The target is a Roadblock/LC7 domain-containing protein from Nitrososphaerota.

Target sequence: MTNEVSEYQIYDIRCRDALEEDGVRFAGILDETGKVIAGGFKSGITKLEKDEEKFKKFMDRVIDISLRREHDDTLGKLNYISCRRDKIVLLSFPFPITRHVLLISAEPIVNTERLADRILRIFGDSYLFSEWDMKNR

Starting binder sequence: SEEEEKERLNEIVQFMLKALAGNIGKDKPKDERKRLRDEGIKRIMKVNSLVNEGKLEEAKKEVEEIAEFFEENGDPESAEEIRKMLKEV

Computed backbone of the complex, before any changes:
């Protein structure tokens, strides 16, 4: 019943901070299978793609691209991928150590790079390591 | 018993983490809300450490301080619930 505090409870709190940025619709951490393990949609907002199979396939592709590391030694670390559509902006931030991604969806009026910078500040060092384990030394 | 106290305190830790993702500092700018959440995480993790070390009276004192933290920062409902849960420890 009672569980130890996990890093994903902390990530829920960070995702809440991300949802408070102007225009953010979704802030969540997905594992490599596309399961949301922390965060979610802003209250009252649902995903625009209602077809569950199309949504799943789309998420699988975003995750696959975000977790590719084969160019890191030549091009450096992948910090994020962005996709701007007429109705939505998506940002995907791979975690450097785990095979997870932070996914942000936002209204198209947002400035993509400013939002990405704000998101990186909100998550600070946390997605680089198991933040709580490192800070509790 | 000591095991029952640990279980109750762990339940309080879980409640406090969930509450911290809520409306704390709701009338403050978003940067101040983030700072409050960072501070809250630090305090709650101290409770978790104290419980794991068996320092249950120290953990209870820290829980009382966290309840005051919620109350002072715009979430008196969570503060009240924390205090209620603490009475049962």
């Amino acid at each position: 019943m009672t569980n130890e505090v996990s890093e994903y409870q902390i990530y829920d709190i960070r995702c809440r901070d991300a949802l408070e940025e102007d225009g953010v619709r979704f802030a969540g951490i997905l594992d490599e299978t596309g399961k949301v393990i922390a965060g979610g949609f802003k209250s009252g907002i649902t995903k625009l793609e209602k077809d569950e199979e199309k949504f799943k396939k789309f998420m699988d592709r975003v995750i696959d691209i975000s977790l590719r590391r084969e160019h890191d030694d030549t091009l450096g670390k992948l910090n994020y991928i962005s996709c701007r559509r007429d109705k939505i902006v998506l940002l995907s931030f791979p975690f450097p150590i785990t095979r997870h991604v932070l996914l942000i969806s936002a209204e198209p009026i947002v400035n993509t790079e400013r939002l990405a910078d704000r998101i990186l500040r909100i998550f600070g060092d946390s997605y680089l390591f198991s933040e709580w384990d490192m800070k509790n030394r | 018993s000591e095991e029952e106290e640990k279980e109750r305190l762990n339940e309080i830790v879980q409640f406090m983490l969930k509450a911290l993702a809520g409306n704390i500092g709701k009338d403050k700018p978003k940067d101040e809300r983030k700072r409050l959440r960072d501070e809250g995480i630090k305090r709650i993790m101290k409770v978790n450490s104290l419980v794991n070390e068996g320092k249950l009276e120290e953990a209870k004192k820290e829980v009382e301080e966290i309840a005051e933290f919620f109350e002072e920062n715009g979430d008196p409902e969570s503060a009240e619930e924390i205090r209620k849960m603490l009475k049962e420890v």

Nothing was tested at the bench; every structure and every effect on binding was predicted by a model.

Step 1 changed the binder's glycine 22 to glutamate, lysine 30 to histidine, arginine 33 to lysine and methionine 45 to leucine. Gly22's backbone had hydrogen-bonded to target Arg16, Lys30 and Arg33 had formed salt bridges with target Glu21 and Glu20, and Met45 had touched target Val5 and Trp132. With these edits applied, binding was predicted to fall sharply. The variant could not be placed reliably, perhaps because both salt bridges were disturbed. The starting design remained the reference, the basis for further edits.

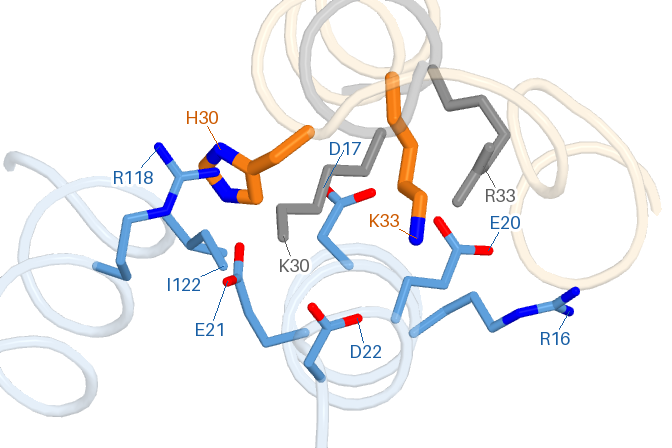
Lysine 30 to histidine and arginine 33 to lysine, overlaid on the earlier pose near target Glu20 and Glu21, with old side chains gray, new ones orange and target residues blue. Dashes in these pictures mark polar contacts in a single prediction; some don't hold up in repeat predictions, and the text doesn't count them.

Step 2 changed alanine 21 to leucine and lysine 42 to glutamate. Ala21 had touched target Ile13 and made a backbone hydrogen bond to target Arg16; Lys42 had no lasting contact. In the modelled complex, the pair enhanced affinity, and the variant became the reference. Leu21 kept that bond and rested against target Asp12, Ile13 and Arg16, although binder Gly22 lost its own bond. The larger hydrophobic side chain plausibly buried more surface, but the edits were not tested separately.

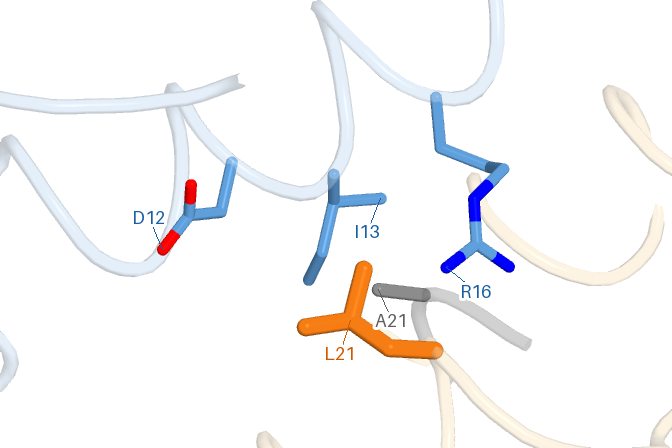
Alanine 21 to leucine, with target Asp12, Ile13 and Arg16.

Step 3 changed leucine 17 to isoleucine and leucine 21 to glycine. Leu17 had lain against target Val5 and Gln9, and Leu21 against target Asp12, Ile13 and Arg16. The computed verdict was a large loss. Ile17 met target Gln9 and Ile13, while Gly21 only grazed target Arg16, which also lost its packing with binder Arg37. Glycine probably left the patch uncovered and may have loosened the helix.

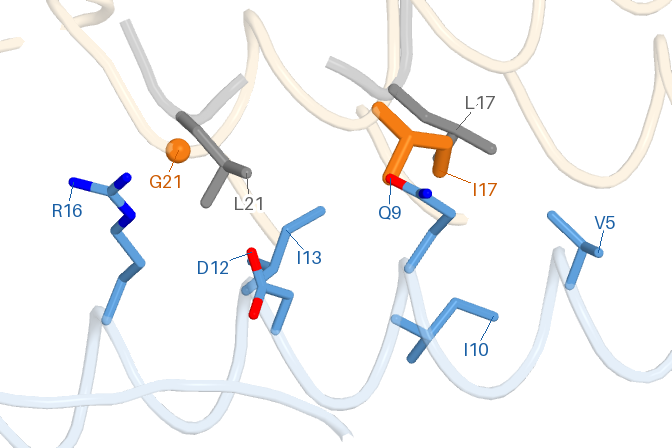
Leucine 17 to isoleucine and leucine 21 to glycine, with target Gln9, Ile13 and Arg16.

Step 4 changed glutamate 7 to aspartate, leucine 17 to asparagine, arginine 33 to histidine and arginine 37 to tryptophan. Glu7 had no steady partner, Leu17 had touched target Val5 and Gln9, and both arginines had paired with target Glu20, Arg37 also with target Asp17. Following these edits, predicted binding was greatly reduced. No dependable pose emerged, possibly because the target's acidic residues had lost two positive partners.

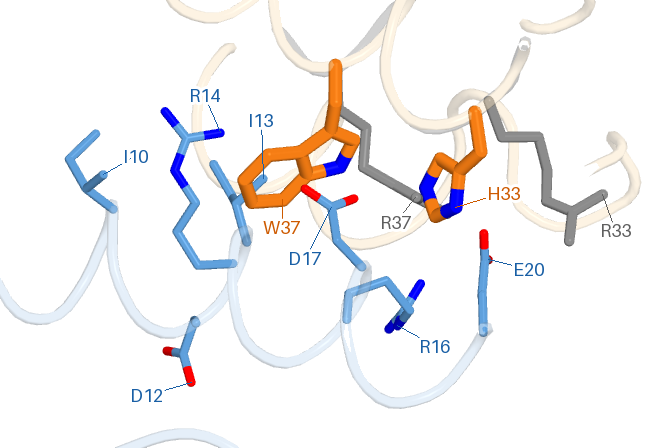
Arginine 37 to tryptophan and arginine 33 to histidine, overlaid on the earlier pose near target Asp17 and Glu20.

Step 5 changed leucine 17 to phenylalanine and aspartate 38 to threonine. Leu17 had contacted target Val5 and Gln9; Asp38 had formed a salt bridge with target Arg14 while sitting near the like-charged target Asp17. The prediction marked this as probably neutral, and the reference stayed. Phe17 added target Ile10 and Ile13, and Thr38 hydrogen-bonded to target Arg14. Losses elsewhere, including binder Leu21's packing against target Arg16, may have offset the additions.

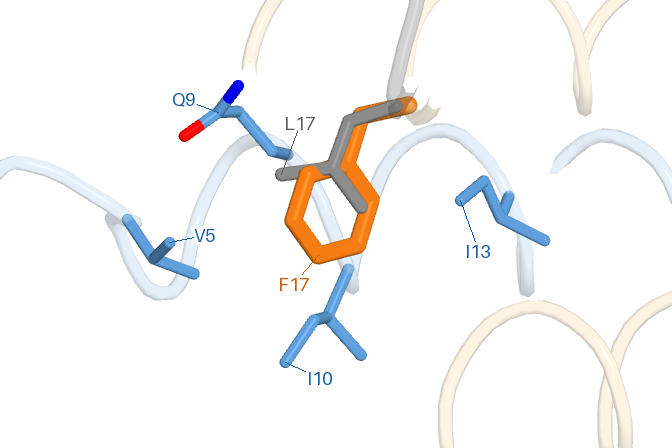
Leucine 17 to phenylalanine, with target Val5, Gln9, Ile10 and Ile13.

Step 6 changed asparagine 10 to lysine, glutamine 14 to lysine and lysine 34 to glutamate. Asn10 had touched target Asn3, Gln14 had hydrogen-bonded to target Gln9, and Lys34 had leaned on target Asp17 and Ile122. Modelled affinity appeared far lower than the reference's. The pose was uncertain, but a glutamate beside target Asp17 would likely be repelled.

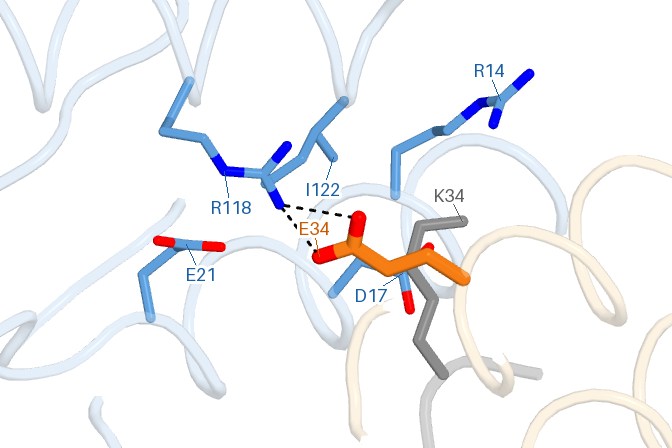
Lysine 34 to glutamate, with target Arg14, Asp17 and Ile122.

Step 7 changed leucine 17 to threonine and aspartate 38 to tryptophan. Leu17 had covered target Val5 and Gln9, and Asp38 had paired with target Arg14. With both edits in place, binding was expected to drop steeply. No trustworthy complex resulted. Threonine may have offered too little hydrophobic surface, and tryptophan too much bulk for a charged site.

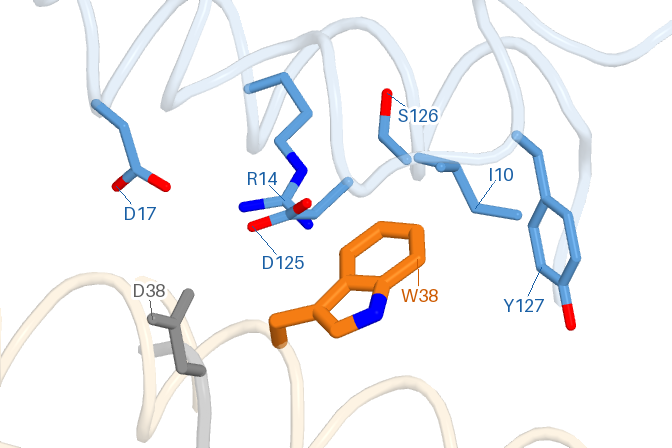
Aspartate 38 to tryptophan, with target Arg14, Asp17 and Tyr127.

Step 8 changed glutamate 7 to phenylalanine and leucine 9 to tryptophan. Neither old residue had consistently touched the target. For the computed complex, this was an affinity-reducing change. Neither aromatic ring found a steady partner, and binder Arg37 lost its packing against target Arg16. The contacts offered no clear explanation.

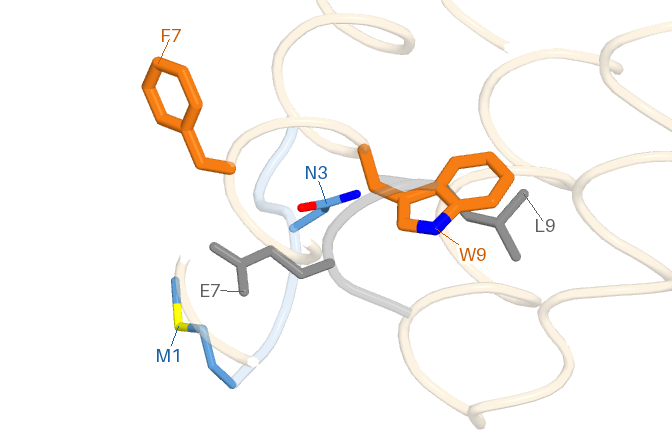
Leucine 9 to tryptophan and glutamate 7 to phenylalanine, with target Met1 and Asn3.

Step 9 changed aspartate 38 to threonine, asparagine 48 to leucine and lysine 87 to serine. Asp38 had paired with target Arg14, Asn48 had touched target Val5, and Lys87 had no stable contact. The predicted verdict was a loss. The binder shifted: Thr38 hydrogen-bonded to target Arg14, Leu48 met target Thr2, and Leu17 traded target Val5 for Ser6. The new seating may have fitted less well, though no single edit could be blamed.

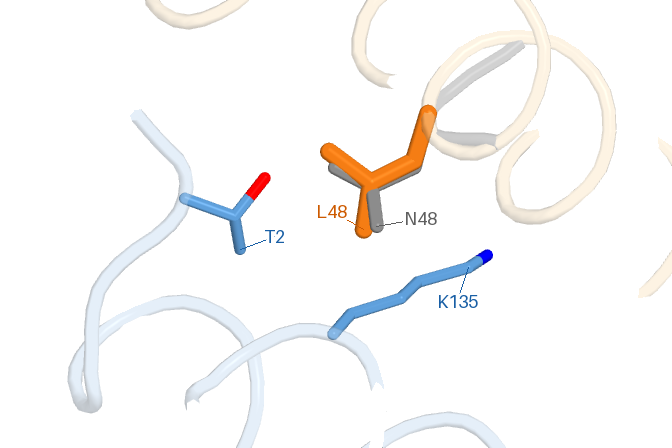
Asparagine 48 to leucine near target Thr2 and Lys135, with the old binder overlaid on the new pose.

Step 10 changed valine 13 to histidine, leucine 20 to tryptophan, lysine 34 to glutamate and asparagine 48 to serine. Asn48 and, faintly, Val13 had touched target Val5; Leu20 had met target Ile13, and Lys34 target Asp17 and Ile122. After these edits, computed binding was much weaker. The binder's placement was unresolved; repulsion at Glu34 and crowding at Trp20 were both plausible causes.

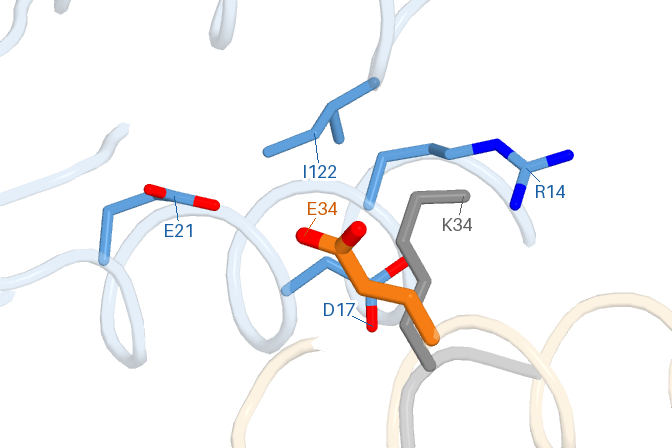
Lysine 34 to glutamate, overlaid on the earlier pose near target Asp17 and Glu21.

Step 11 changed glutamine 14 to arginine, leucine 17 to phenylalanine and asparagine 48 to lysine. Gln14 had hydrogen-bonded to target Gln9, Leu17 had touched target Val5 and Gln9, and Asn48 target Val5. The prediction was of a probably better binder, which became the reference. Binder Arg14 lay against target Val5 and made a backbone hydrogen bond to target Gln9. Phe17 covered target Ser6, Gln9 and Ile10, and Lys48 hydrogen-bonded to target Asn3. Since Phe17 had also appeared in the neutral step 5, the gain may have depended on its companions.

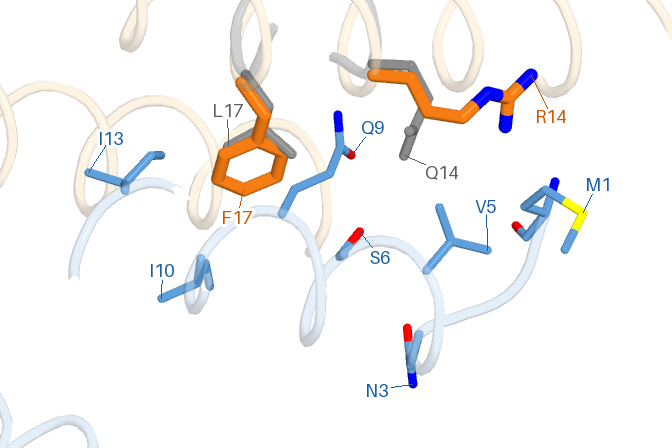
Leucine 17 to phenylalanine and glutamine 14 to arginine, with target Val5, Ser6, Gln9 and Ile10.

Step 12 changed leucine 20 to tyrosine, leucine 21 to tryptophan, lysine 30 to aspartate and lysine 34 to tryptophan. Both leucines had touched target Ile13, Lys30 had paired with target Glu21, and Lys34 had met target Asp17 and Ile122. Predicted affinity seemed far below the reference's. No convincing pose was found; three large rings may have crowded the interface while Asp30 faced acidic neighbours.

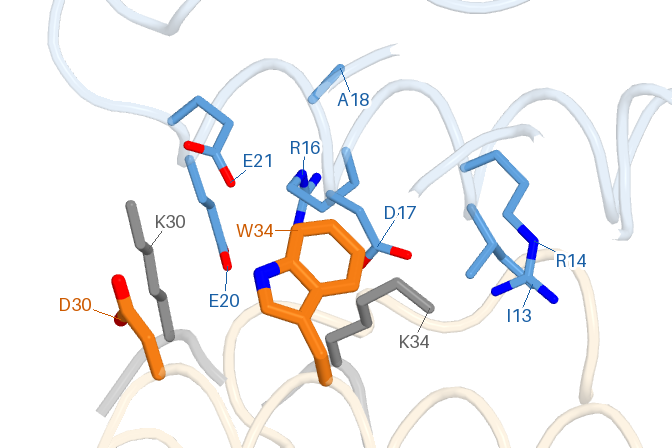
Lysine 34 to tryptophan and lysine 30 to aspartate, overlaid on the earlier pose near target Asp17, Glu20 and Glu21.

Step 13 changed lysine 34 to arginine, phenylalanine 70 to histidine and glutamate 88 to lysine. Only Lys34 had steadily touched the target, at Asp17 and Ile122. With these edits, binding was predicted to stay about flat, and none was kept. Arg34 held the same partners but sat near target Arg118 instead of target Arg14, perhaps exchanging one repulsion for another.

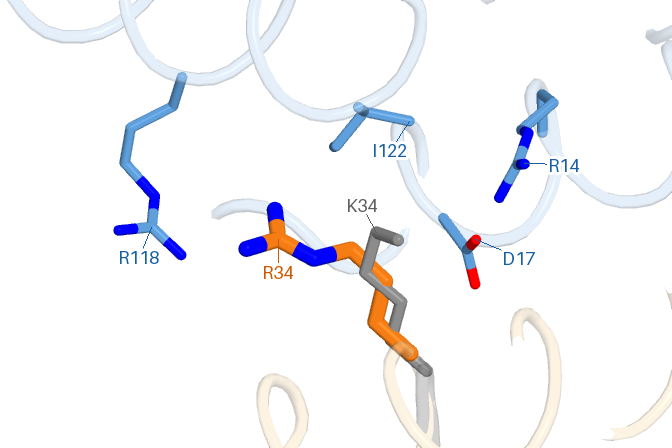
Lysine 34 to arginine, with target Arg14, Asp17, Arg118 and Ile122.

Step 14 changed lysine 34 to arginine, lysine 84 to glutamate and lysine 87 to alanine. Again only Lys34, resting on target Asp17 and Ile122, had been engaged. The variant was roughly affinity-neutral in the model, so the reference stood. Arg34 hydrogen-bonded to the backbone of target Arg121, and binder Lys30 gained a salt bridge to target Asp22, as in step 13. Such polar contacts may add little because they compete with water.

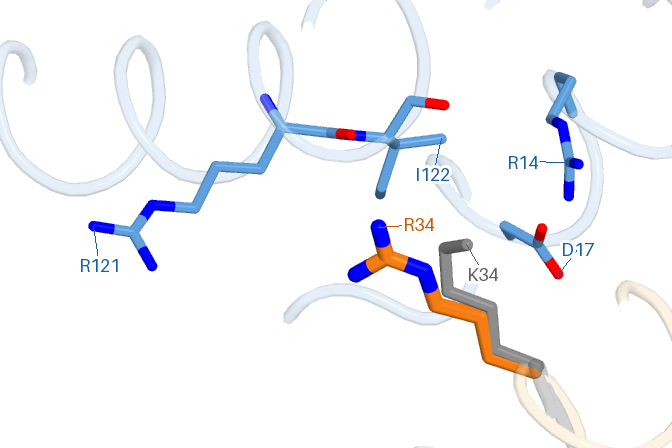
Lysine 34 to arginine, with target Asp17, Arg121 and Ile122.

Step 15 changed arginine 33 to alanine, lysine 34 to tyrosine, arginine 37 to alanine and aspartate 38 to phenylalanine. Between them, the old residues had made salt bridges to target Arg14, Asp17 and Glu20. The modelled verdict was a heavy loss. The complex was poorly defined, likely because this stretch of helix no longer complemented the target's charges.

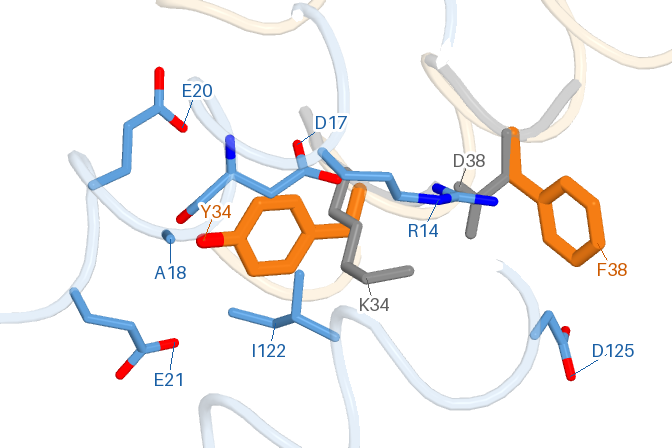
Lysine 34 to tyrosine and aspartate 38 to phenylalanine, overlaid on the earlier pose near target Arg14 and Asp17.

Step 16 changed leucine 20 to threonine, lysine 34 to histidine and isoleucine 41 to tyrosine. Leu20 had contacted target Ile13, Lys34 target Asp17 and Ile122, and Ile41 target Ile10 and Ile13. Following the edits, expected binding was sharply reduced. No reliable contacts could be read, but more polar side chains probably suited the target's two isoleucines poorly.

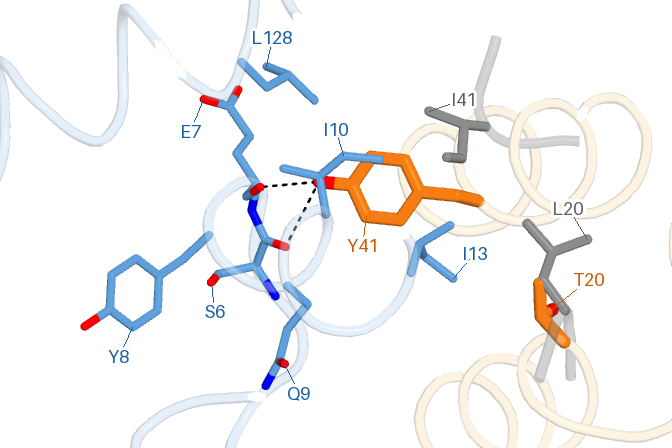
Isoleucine 41 to tyrosine and leucine 20 to threonine, with target Ile10 and Ile13.

Step 17 changed proline 29 to threonine, lysine 34 to arginine, aspartate 38 to threonine and lysine 61 to arginine. Pro29 and Lys61 had no regular contact. Lys34 had sat near the like-charged target Arg14, while Asp38 had paired with that arginine but lain close to target Asp17. The model pointed to a probably better binder, and it became the reference. Arg34 rested on target Asp17 and Ile122, Thr38 hydrogen-bonded to target Arg14, and binder Lys30 gained a salt bridge to target Asp22. Threonine may have relieved repulsion while keeping a polar link. Yet neither Arg34 nor Thr38 had brought a gain in earlier variants, so their pairing or the other two edits may have mattered.

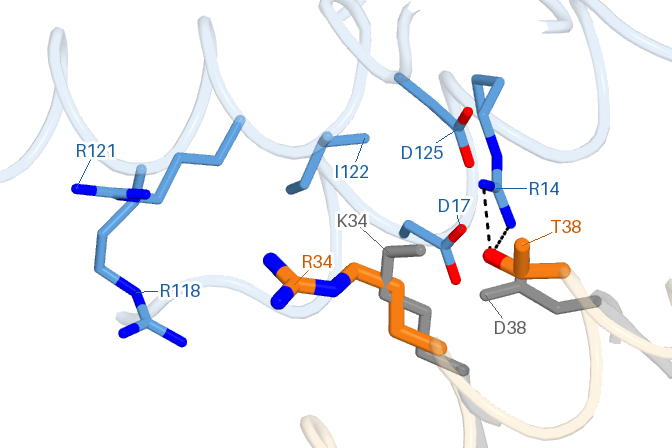
Lysine 34 to arginine and aspartate 38 to threonine, with target Arg14, Asp17 and Ile122.

Step 18 changed arginine 8 to lysine and phenylalanine 70 to histidine, at positions without persistent target contact. Computed affinity seemed about the same as the reference's, and the edits were dropped. The new residues also stayed clear of the target, which likely explained the result.

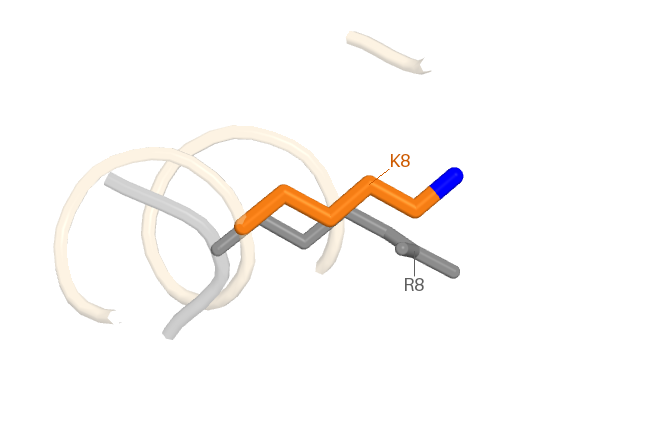
Arginine 8 to lysine, with no target residue near enough to draw.

The best design overall came from step 17. It carried the edits of steps 2, 11 and 17, had a confidently modelled interface, and was predicted to bind far better than the start.

Final binder sequence: SEEEEKERLNEIVRFMFKALLGNIGKDKTKDERRRLRTEGIERIMKVKSLVNEGKLEEAKREVEEIAEFFEENGDPESAEEIRKMLKEV

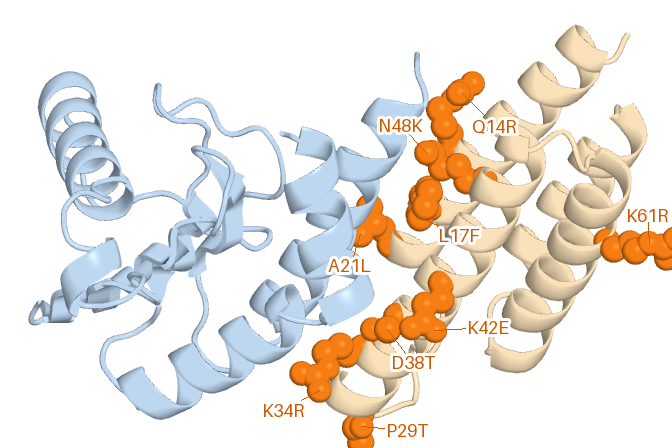
The whole final complex, with the target pale blue, the binder pale orange and side chains that differ from the start as orange spheres.

The predictions favored hydrophobic cover for target Ile10 and Ile13, supplied by binder Phe17, Leu20, Leu21, Ile41 and Met45, with binder Arg14 making a backbone hydrogen bond to target Gln9 nearby. Beside that patch, they favored long, positive side chains at binder positions 30, 33, 34 and 37, facing target Asp17, Glu20, Glu21 and Asp22. Two target arginines took small polar partners: binder Asp31 for target Arg118, and binder Thr38 for target Arg14.

Because edits always came in groups, the cautions remain inferences. The predictions favored avoiding glycine at binder position 21, small polar residues at 17 and 20, acidic residues at 30 and 34, and removal of the arginines at 33 and 37. An aromatic ring was accommodated at 17, but every variant with one at 20, 21, 34, 37, 38 or 41 was predicted to bind far worse.